Mutating a nanobody against an EthD domain-containing protein

The surface that this nanobody covered on its target, an EthD domain-containing protein, was a helical stretch with a loop and a strand beside it. It offered exposed backbone at its glycines, several nonpolar side chains, and a few charged ones.

The target sequence was: MPITLQVIYPASADASFDYDYYLDSHLPLVQEHWGEMIEGVEVAKGLASGPDVPPAYLVITTITFPDMETLDKAMGEAGGVIVDDVPNFTNVRPQILIGELIHG

The starting nanobody was: EVQLVESGGGLVQPGGSLTLSCAASGFTVRDSNMAWYRQAPGKKRELVAYILFIDYPFYMDSVKGRFTISRDNAKNSVYLQMNSLRAEDTAVYYCAKRPRGGGGLGNEEDAYWGQGTLVTVSS

Structure prediction before any mutation:
């Protein structure tokens, strides 16, 4: 059963996010370390939390792993390196959700 | 100045429990990757547990399910809850601040260390 790692960047008045760095530097860093272990990466930029409602989240990234063992290995091998890059593109503290892909 | 002060070590029987504490100053634990290491007599220092600043923990295989690393940001402190202790857990335990960019199980050479606290597990 595939396992998802969702990295969620909440919006706020003081939040900043460097999308160019994220796409051009951070995601390549993720691919460098985890590319052989992950099944996919999807990045959604928040548009709205409803009609005329500002987005509650700036970005939600979903990384899919084949199982929990692979996710644990990925985090143990390079989780620190990847997470330590976060201040280079945002002042937001990300939230993490580890999920089981139950439909898709 | 970065300072780390470990406490909570002592003598305990096999199967017992201890809580180690690490009081930090000179930096903010909330924003740091933190770790516990141990060194048994005649052995090299080894990583026991590691926690990323996003509160994602890691454990060496021999302590998984028995040890829990945590932090208290209000007290600027890190803890290691040790349950079901075994004779092989006998060691001096060190709290460490890990530099950024060191990977999940980074090189201990780049860490800032405390003085250590002795844990002895004996009948």
């Amino acid at each position: 059963m595939p396992i998802t790692l969702q990295v969620i960047y909440p919006a706020s008045a003081d939040a900043s996010f460097d999308y160019d760095y994220y796409l051009d530097s951070h995601l390549p860093l993720v691919q460098e370390h985890w590319g052989e272990m992950i099944e996919g990466v999807e990045v959604a930029k928040g548009l709205a939390s409803g009609p005329d409602v500002p987005p509650a989240y700036l970005v939600i990234t979903t990384i899919t792993f084949p199982d929990m063992e692979t996710l644990d290995k990925a985090m143990g091998e390079a989780g620190g390196v990847i997470v330590d890059d976060v201040p280079n593109f945002t002042n937001v503290r990300p939230q993490i959700l580890i999920g089981e892909l139950i439909h898709g | 100045e970065v300072q780390l002060v470990e406490s909570g070590g002592g003598l305990v029987q096999p199967g017992g429990s201890l809580t180690l504490s690490c009081a930090a100053s000179g930096f903010t634990v909330r924003d740091s990757n933190m770790a516990w290491y141990r060194q048994a007599p005649g052995k090299k220092r080894e990583l026991v547990a590691y926690i990323l600043f996003i509160d994602y923990p890691f454990y060496m295989d021999s302590v998984k399910g028995r040890f829990t690393i945590s932090r208290d940001n209000a007290k600027n402190s890190v803890y290691l809850q040790m349950n079901s202790l075994r004779a092989e857990d006998t060691a001096v335990y060190y709290c460490a601040k890990r530099p950024r960019g060191g990977g999940g199980l980074g090189n201990e050479e780049d860490a800032y260390w405390g003085q250590g606290t002795l844990v002895t597990v004996s009948s």

Residues are numbered sequentially along each chain, not by an antibody scheme. Every structure and outcome here came from computer prediction, and none was measured in an experiment.

At the start, the binder's CDR2 laid L52, F53, I54, Y56 and F58 across a patch around target M75 and V83. Binder R30 and D31, in CDR1, met target R93, while N33 from CDR1 and R100 and G101 from CDR3 gathered around target D84. Each trial mutated the best design so far, which we will call the working design.

Trial 1. The mutation G104H, in CDR3, came out about level in the prediction. The glycine had only grazed target E77, whereas histidine rested against target G76 and E77 and hydrogen-bonded to the G76 backbone. These added contacts brought no clear benefit, and the glycine stayed.

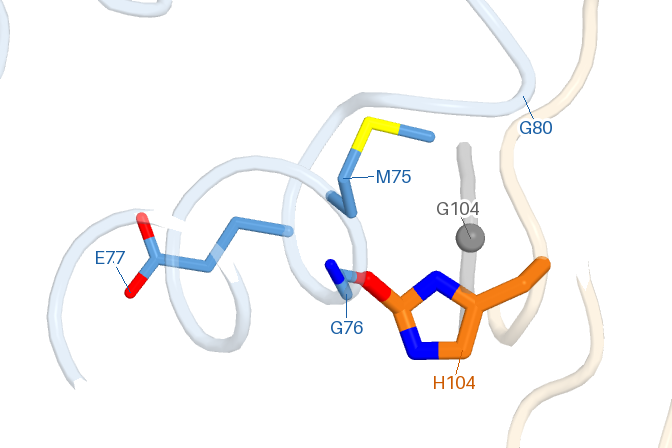
G104H beside target M75, G76, E77 and G80, with the old side chain in gray, the new one in orange and target residues in blue. The close-ups each come from a single predicted structure, whose polar contacts are dashed; the text goes by what most predictions agree on, which may be fewer bonds.

Trial 2. R100S, also in CDR3, was expected to hurt. Arginine had lain against target D84 and P87 and donated a hydrogen bond to the D84 backbone. The serine variant could not be placed reliably, so we can only infer that it lacked the reach to do the same. Arginine was kept.

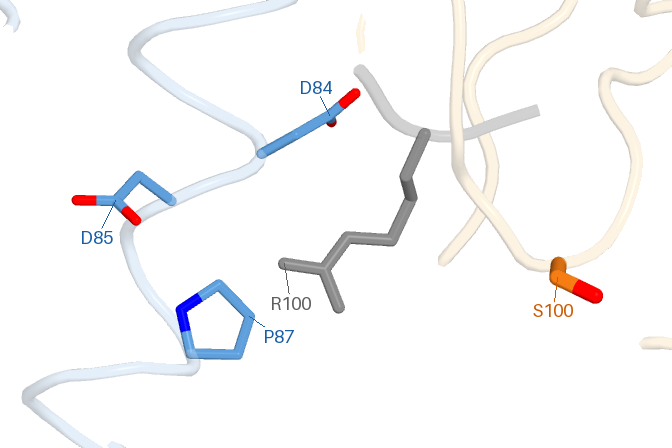
R100S, overlaid on the earlier design's pose, with target D84, D85 and P87.

Trial 3. Together, R30D and G103S left the prediction essentially unchanged. Aspartate kept the backbone hydrogen bond to target R93 and replaced a pairing of like charges with a salt bridge. However, binder D31 lost its own bridge to that arginine, so one may simply have substituted for the other. Serine, like glycine before it, only brushed target V81. Neither mutation was retained.

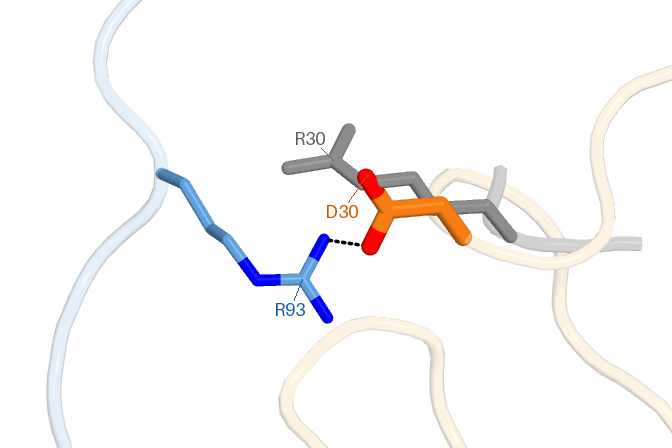
R30D beside target R93.

Trial 4. The pair F53Q and G104T came out behind in the prediction and was dropped. Binder F53 had pressed against target V83 and made a backbone hydrogen bond to target R93, while G104 had hardly met the target. Losing the aromatic ring was a plausible cause, but the variant's placement was uncertain and this trial did not separate the mutations.

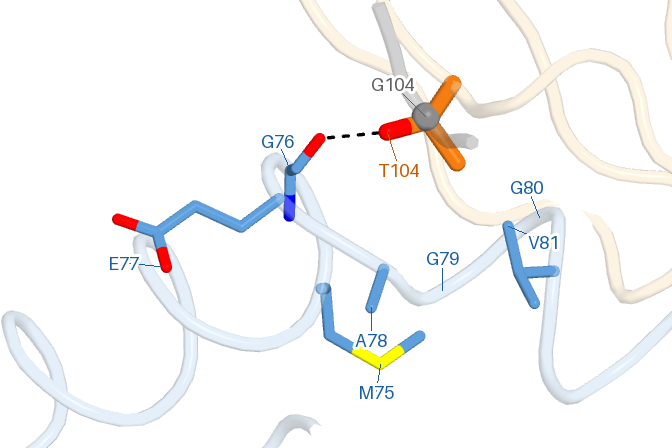
G104T with the target stretch from M75 to V81.

Trial 5. F53M was expected neither to help nor to hurt. Methionine preserved the contacts with target V83 and R93 and also reached target V86 and P94. Elsewhere, binder R100 stopped leaning on target D84, and binder G101 lost its hydrogen bond to that residue. The gains and losses may have cancelled, and the working design kept phenylalanine.

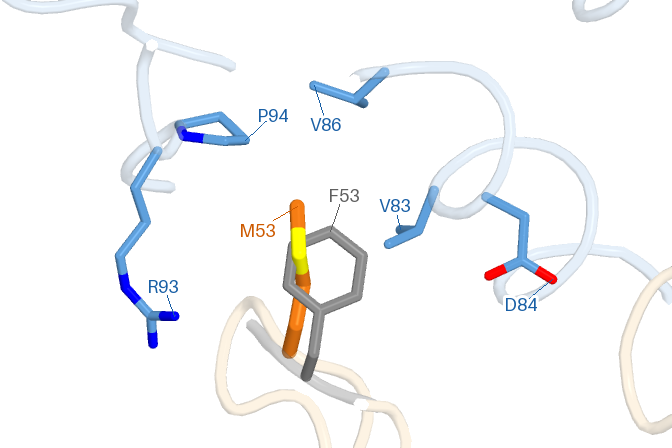
F53M among target V83, D84, V86, R93 and P94.

Trial 6. With L52Y, the design came out ahead in the prediction. Leucine had covered target G79, G80 and V83. Tyrosine covered these and target M75, and hydrogen-bonded to the backbones of M75 and G80. Binder F53 also gained contact with target P87. Glycines leave a helix's backbone accessible, which probably suited a flat ring tipped with a hydroxyl. Y52 entered the working design.

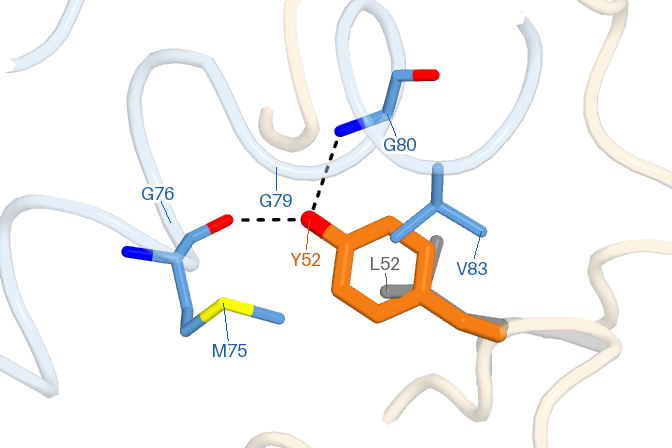
L52Y against target M75, G76, G79, G80 and V83.

Trial 7. N33T, in CDR1, fell behind in the prediction. Asparagine had hydrogen-bonded to target D84, but threonine found no consistent partner. Its hydroxyl sits closer to the backbone than asparagine's amide does, so it may have fallen short of the aspartate. Asparagine remained.

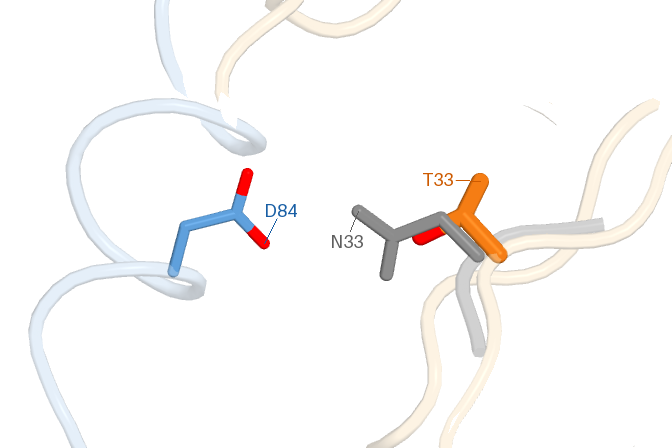
N33T near target D84.

Trial 8. F53Q, this time alone, was expected to hurt badly. Phenylalanine had been in contact with target V83 and P87, with a backbone hydrogen bond to target R93, and glutamine left no dependable pose. Since methionine had been tolerated, the likely problem was a polar amide on a nonpolar patch. The mutation was discarded.

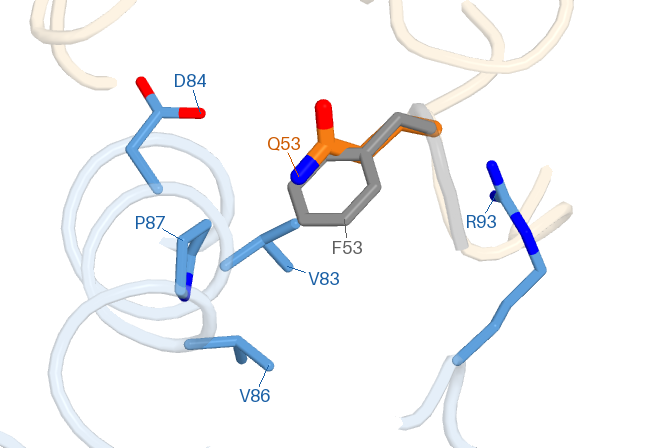
F53Q with target V83, D84, V86, P87 and R93.

Trial 9. Combining R30W with Y52D put the variant far behind in the prediction, and neither was kept. Binder R30 had lain against target R93, and Y52 had spanned the target helix from M75 to V83. The new contacts were too uncertain to read. Replacing that ring with a short acid could have been costly, though the bulky tryptophan might also have contributed.

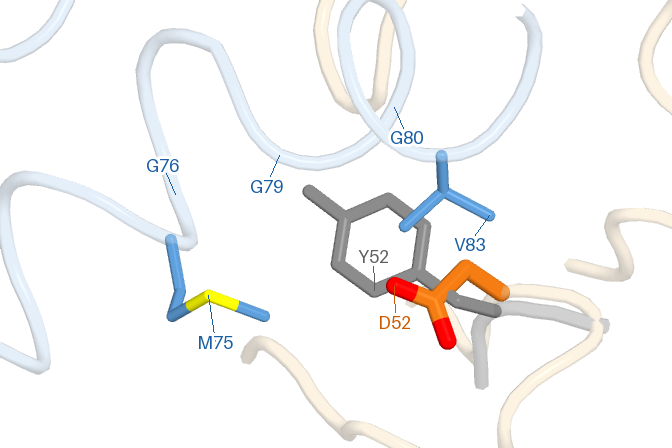
Y52D beside target M75, G76, G79, G80 and V83.

Trial 10. Y56K and R100Q together were expected to hurt severely. Binder Y56 had by now settled on target M75, I96 and I98, and binder R100 on target D84 and P87. No trustworthy pose emerged. Lysine would bring a charge to a nonpolar patch, and glutamine would remove one near an acid, but their shares of the loss were unknown. The working design stood.

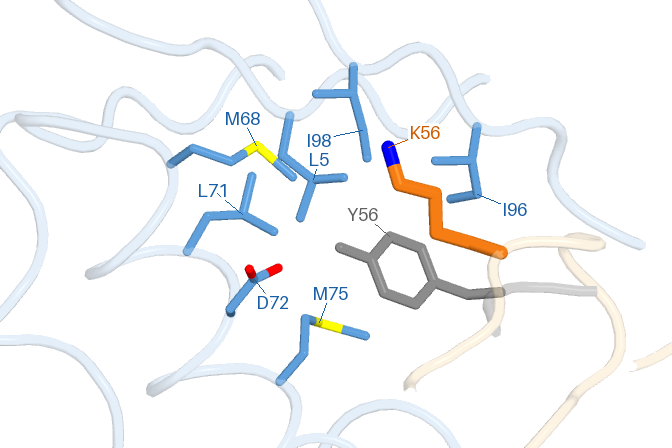
Y56K, overlaid on the earlier design's pose, with target residues including D72, M75, I96 and I98.

Trial 11. The prediction placed Y52V with I54W far behind, and both were set aside. Binder Y52 had bonded to the target's helical backbone, while I54 had nestled among target V83, P94 and I96. Valine lacked the hydroxyl, and tryptophan may have been too large for its space. Without a reliable structure, either explanation remained possible.

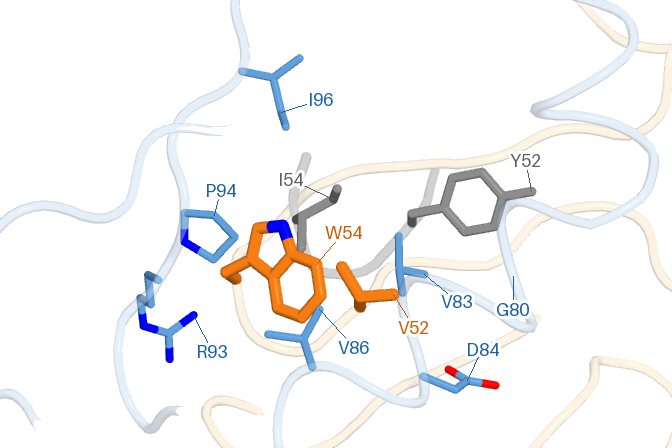
I54W and Y52V with target residues including G80, V83, P94 and I96.

Trial 12. F53W together with R100K was expected to help. Tryptophan spread over target V83, V86, P87, R93 and P94, kept the backbone bond to R93, and added hydrogen bonds to target D84 and the V83 backbone. Lysine still touched target D84 but no longer P87. The contacts suggested the larger ring as the source of the gain, although no trial isolated it. Both mutations joined the working design.

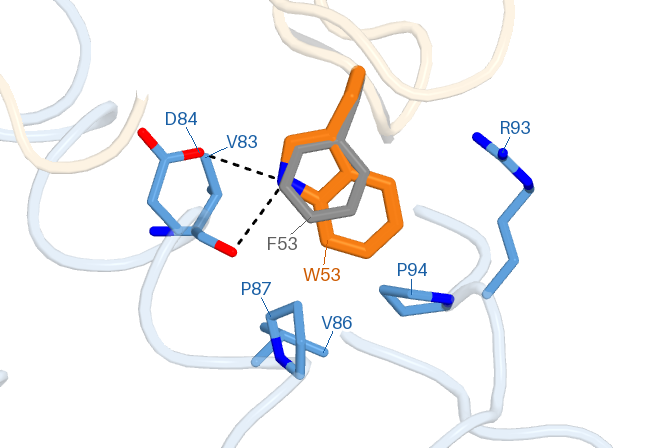
F53W among target V83, D84, V86, P87, R93 and P94.

Trial 13. N33Y came out far behind in the prediction. Like asparagine, tyrosine hydrogen-bonded to target D84, and it also lay against target G80 and D84 and bonded to the G80 backbone. Binder W53, meanwhile, lost its hydrogen bond to the target V83 backbone. Crowding was possible, but the contacts did not explain so large a drop. N33 was retained.

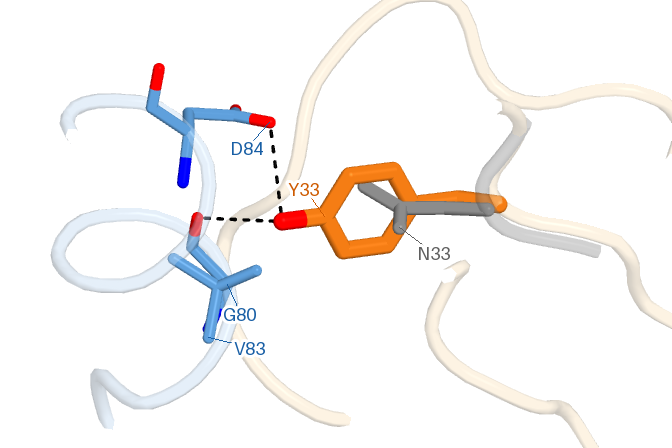
N33Y beside target G80, V83 and D84.

Trial 14. Y52R was expected to hurt greatly and was not adopted. Tyrosine had fitted against target M75, G79, G80 and V83, whereas the arginine variant had no convincing placement. Arginine offered length and hydrogen bond donors, but a flexible, charged chain was apparently a poor substitute for the ring.

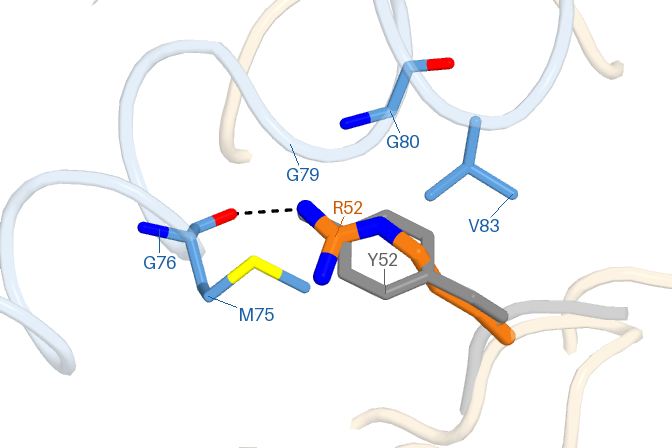
Y52R with target M75, G76, G79, G80 and V83.

Trial 15. G104P moved the design far ahead in the prediction. Glycine had skimmed target G76, E77 and A78, and proline sat against G76. Binder W53 lost its bond to the target V83 backbone, and binder D61 approached the like-charged target D72, so the contacts alone did not explain the gain. Proline restricts the backbone and may have held CDR3 in a useful shape, as histidine perhaps could not. P104 was carried forward.

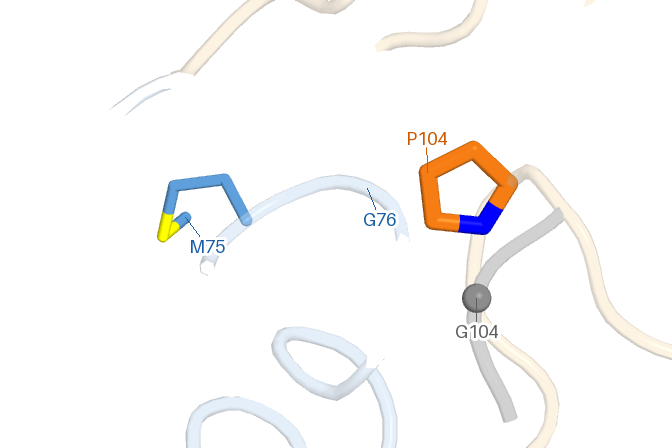
G104P beside target M75 and G76, with the old binder overlaid on the new pose.

Trial 16. R30E made no appreciable difference to the prediction. Glutamate, like arginine, rested against target R93 and made a backbone hydrogen bond to it. As in trial 3, removing the like charges brought no benefit, suggesting that charge at this position mattered little. The working design kept R30.

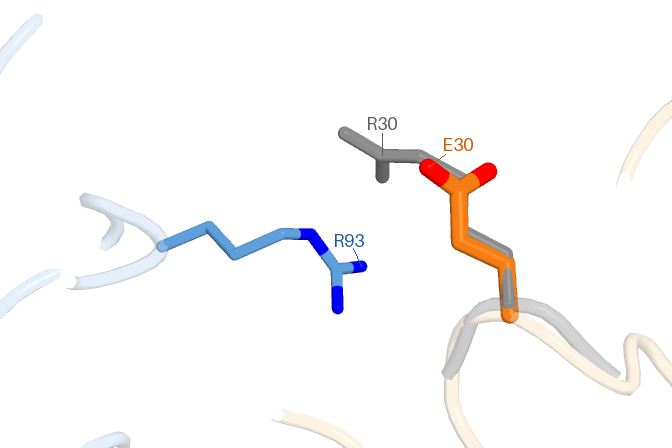
R30E next to target R93.

Trial 17. With Y52Q, the variant landed far behind in the prediction. Glutamine touched target V83 and bonded to the target G79 backbone, but gave up tyrosine's bonds to M75 and G80 and most of its coverage of the helix. Binder F58 also parted from target D72. Hydrogen bonding without the ring seemed insufficient, and tyrosine stayed.

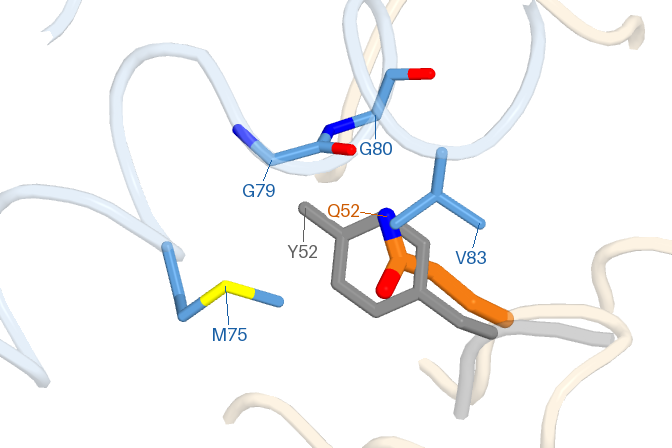
Y52Q against target M75, G79, G80 and V83.

Trial 18. The CDR3 mutations G102D and L105E were expected to hurt substantially. Binder position 102 stayed at the fringe of target G80 and D84, while E105 lost leucine's contacts with target G76 and E77. CDR2 shifted too: binder Y52 left target V83, and binder Y56 traded target I96 for a bond to D72. Adding acids near an acidic surface may have caused repulsion, though neither mutation was tested alone. Both were dropped.

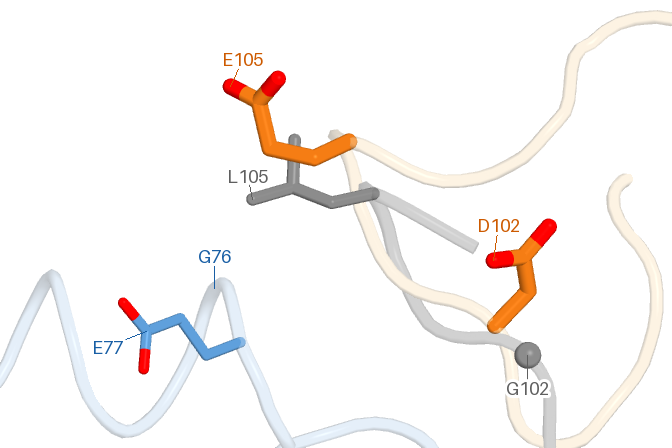
G102D and L105E with target G76 and E77.

Trial 19. I54E paired with G101Y came out far behind in the prediction, leaving the working design unchanged. Isoleucine had contacted target V83, P94 and I96, and glycine had made a backbone hydrogen bond to target D84. The variant could not be positioned with confidence. A charge among nonpolar residues, a ring where glycine had fitted, or both could have been responsible.

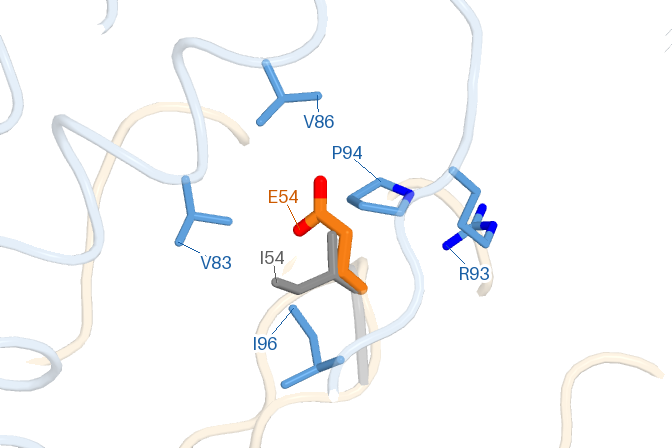
I54E, overlaid on the earlier design's pose, with target V83, V86, R93, P94 and I96.

The best design was therefore the one from trial 15, which carried L52Y, F53W, R100K and G104P and came out far ahead of the start in the prediction.

Its sequence was: EVQLVESGGGLVQPGGSLTLSCAASGFTVRDSNMAWYRQAPGKKRELVAYIYWIDYPFYMDSVKGRFTISRDNAKNSVYLQMNSLRAEDTAVYYCAKRPKGGGPLGNEEDAYWGQGTLVTVSS

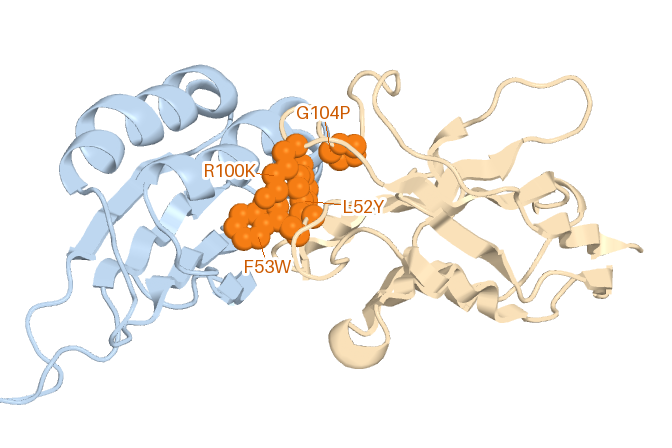
The whole final complex, with the target in pale blue, the binder in pale orange and side chains that differ from the start as orange spheres.

So what did this target want from a binder? In the confidently modelled final interface, CDR2 supplied most of the nonpolar contact. The predictions favored tyrosine at binder position 52, lying over the target's helical glycines and bonding to the backbone. At 53 they favored a sizeable nonpolar side chain near target V83, with tryptophan doing best in the company of K100. Binder I54 and Y56 covered the neighboring patch around target I96, although they were changed only in pairs with other positions.

Around that core, the predictions favored asparagine at binder position 33 and a long, basic side chain at 100, both facing target D84, and proline at 104 against target G76. Binder position 30 tolerated either charge. They argued against replacing Y52, putting glutamine at 53, shortening 100 to serine, or exchanging N33 for threonine or tyrosine. Less certainly, they disfavored charges at 54 and 56, and new acids in CDR3 beside the target's own.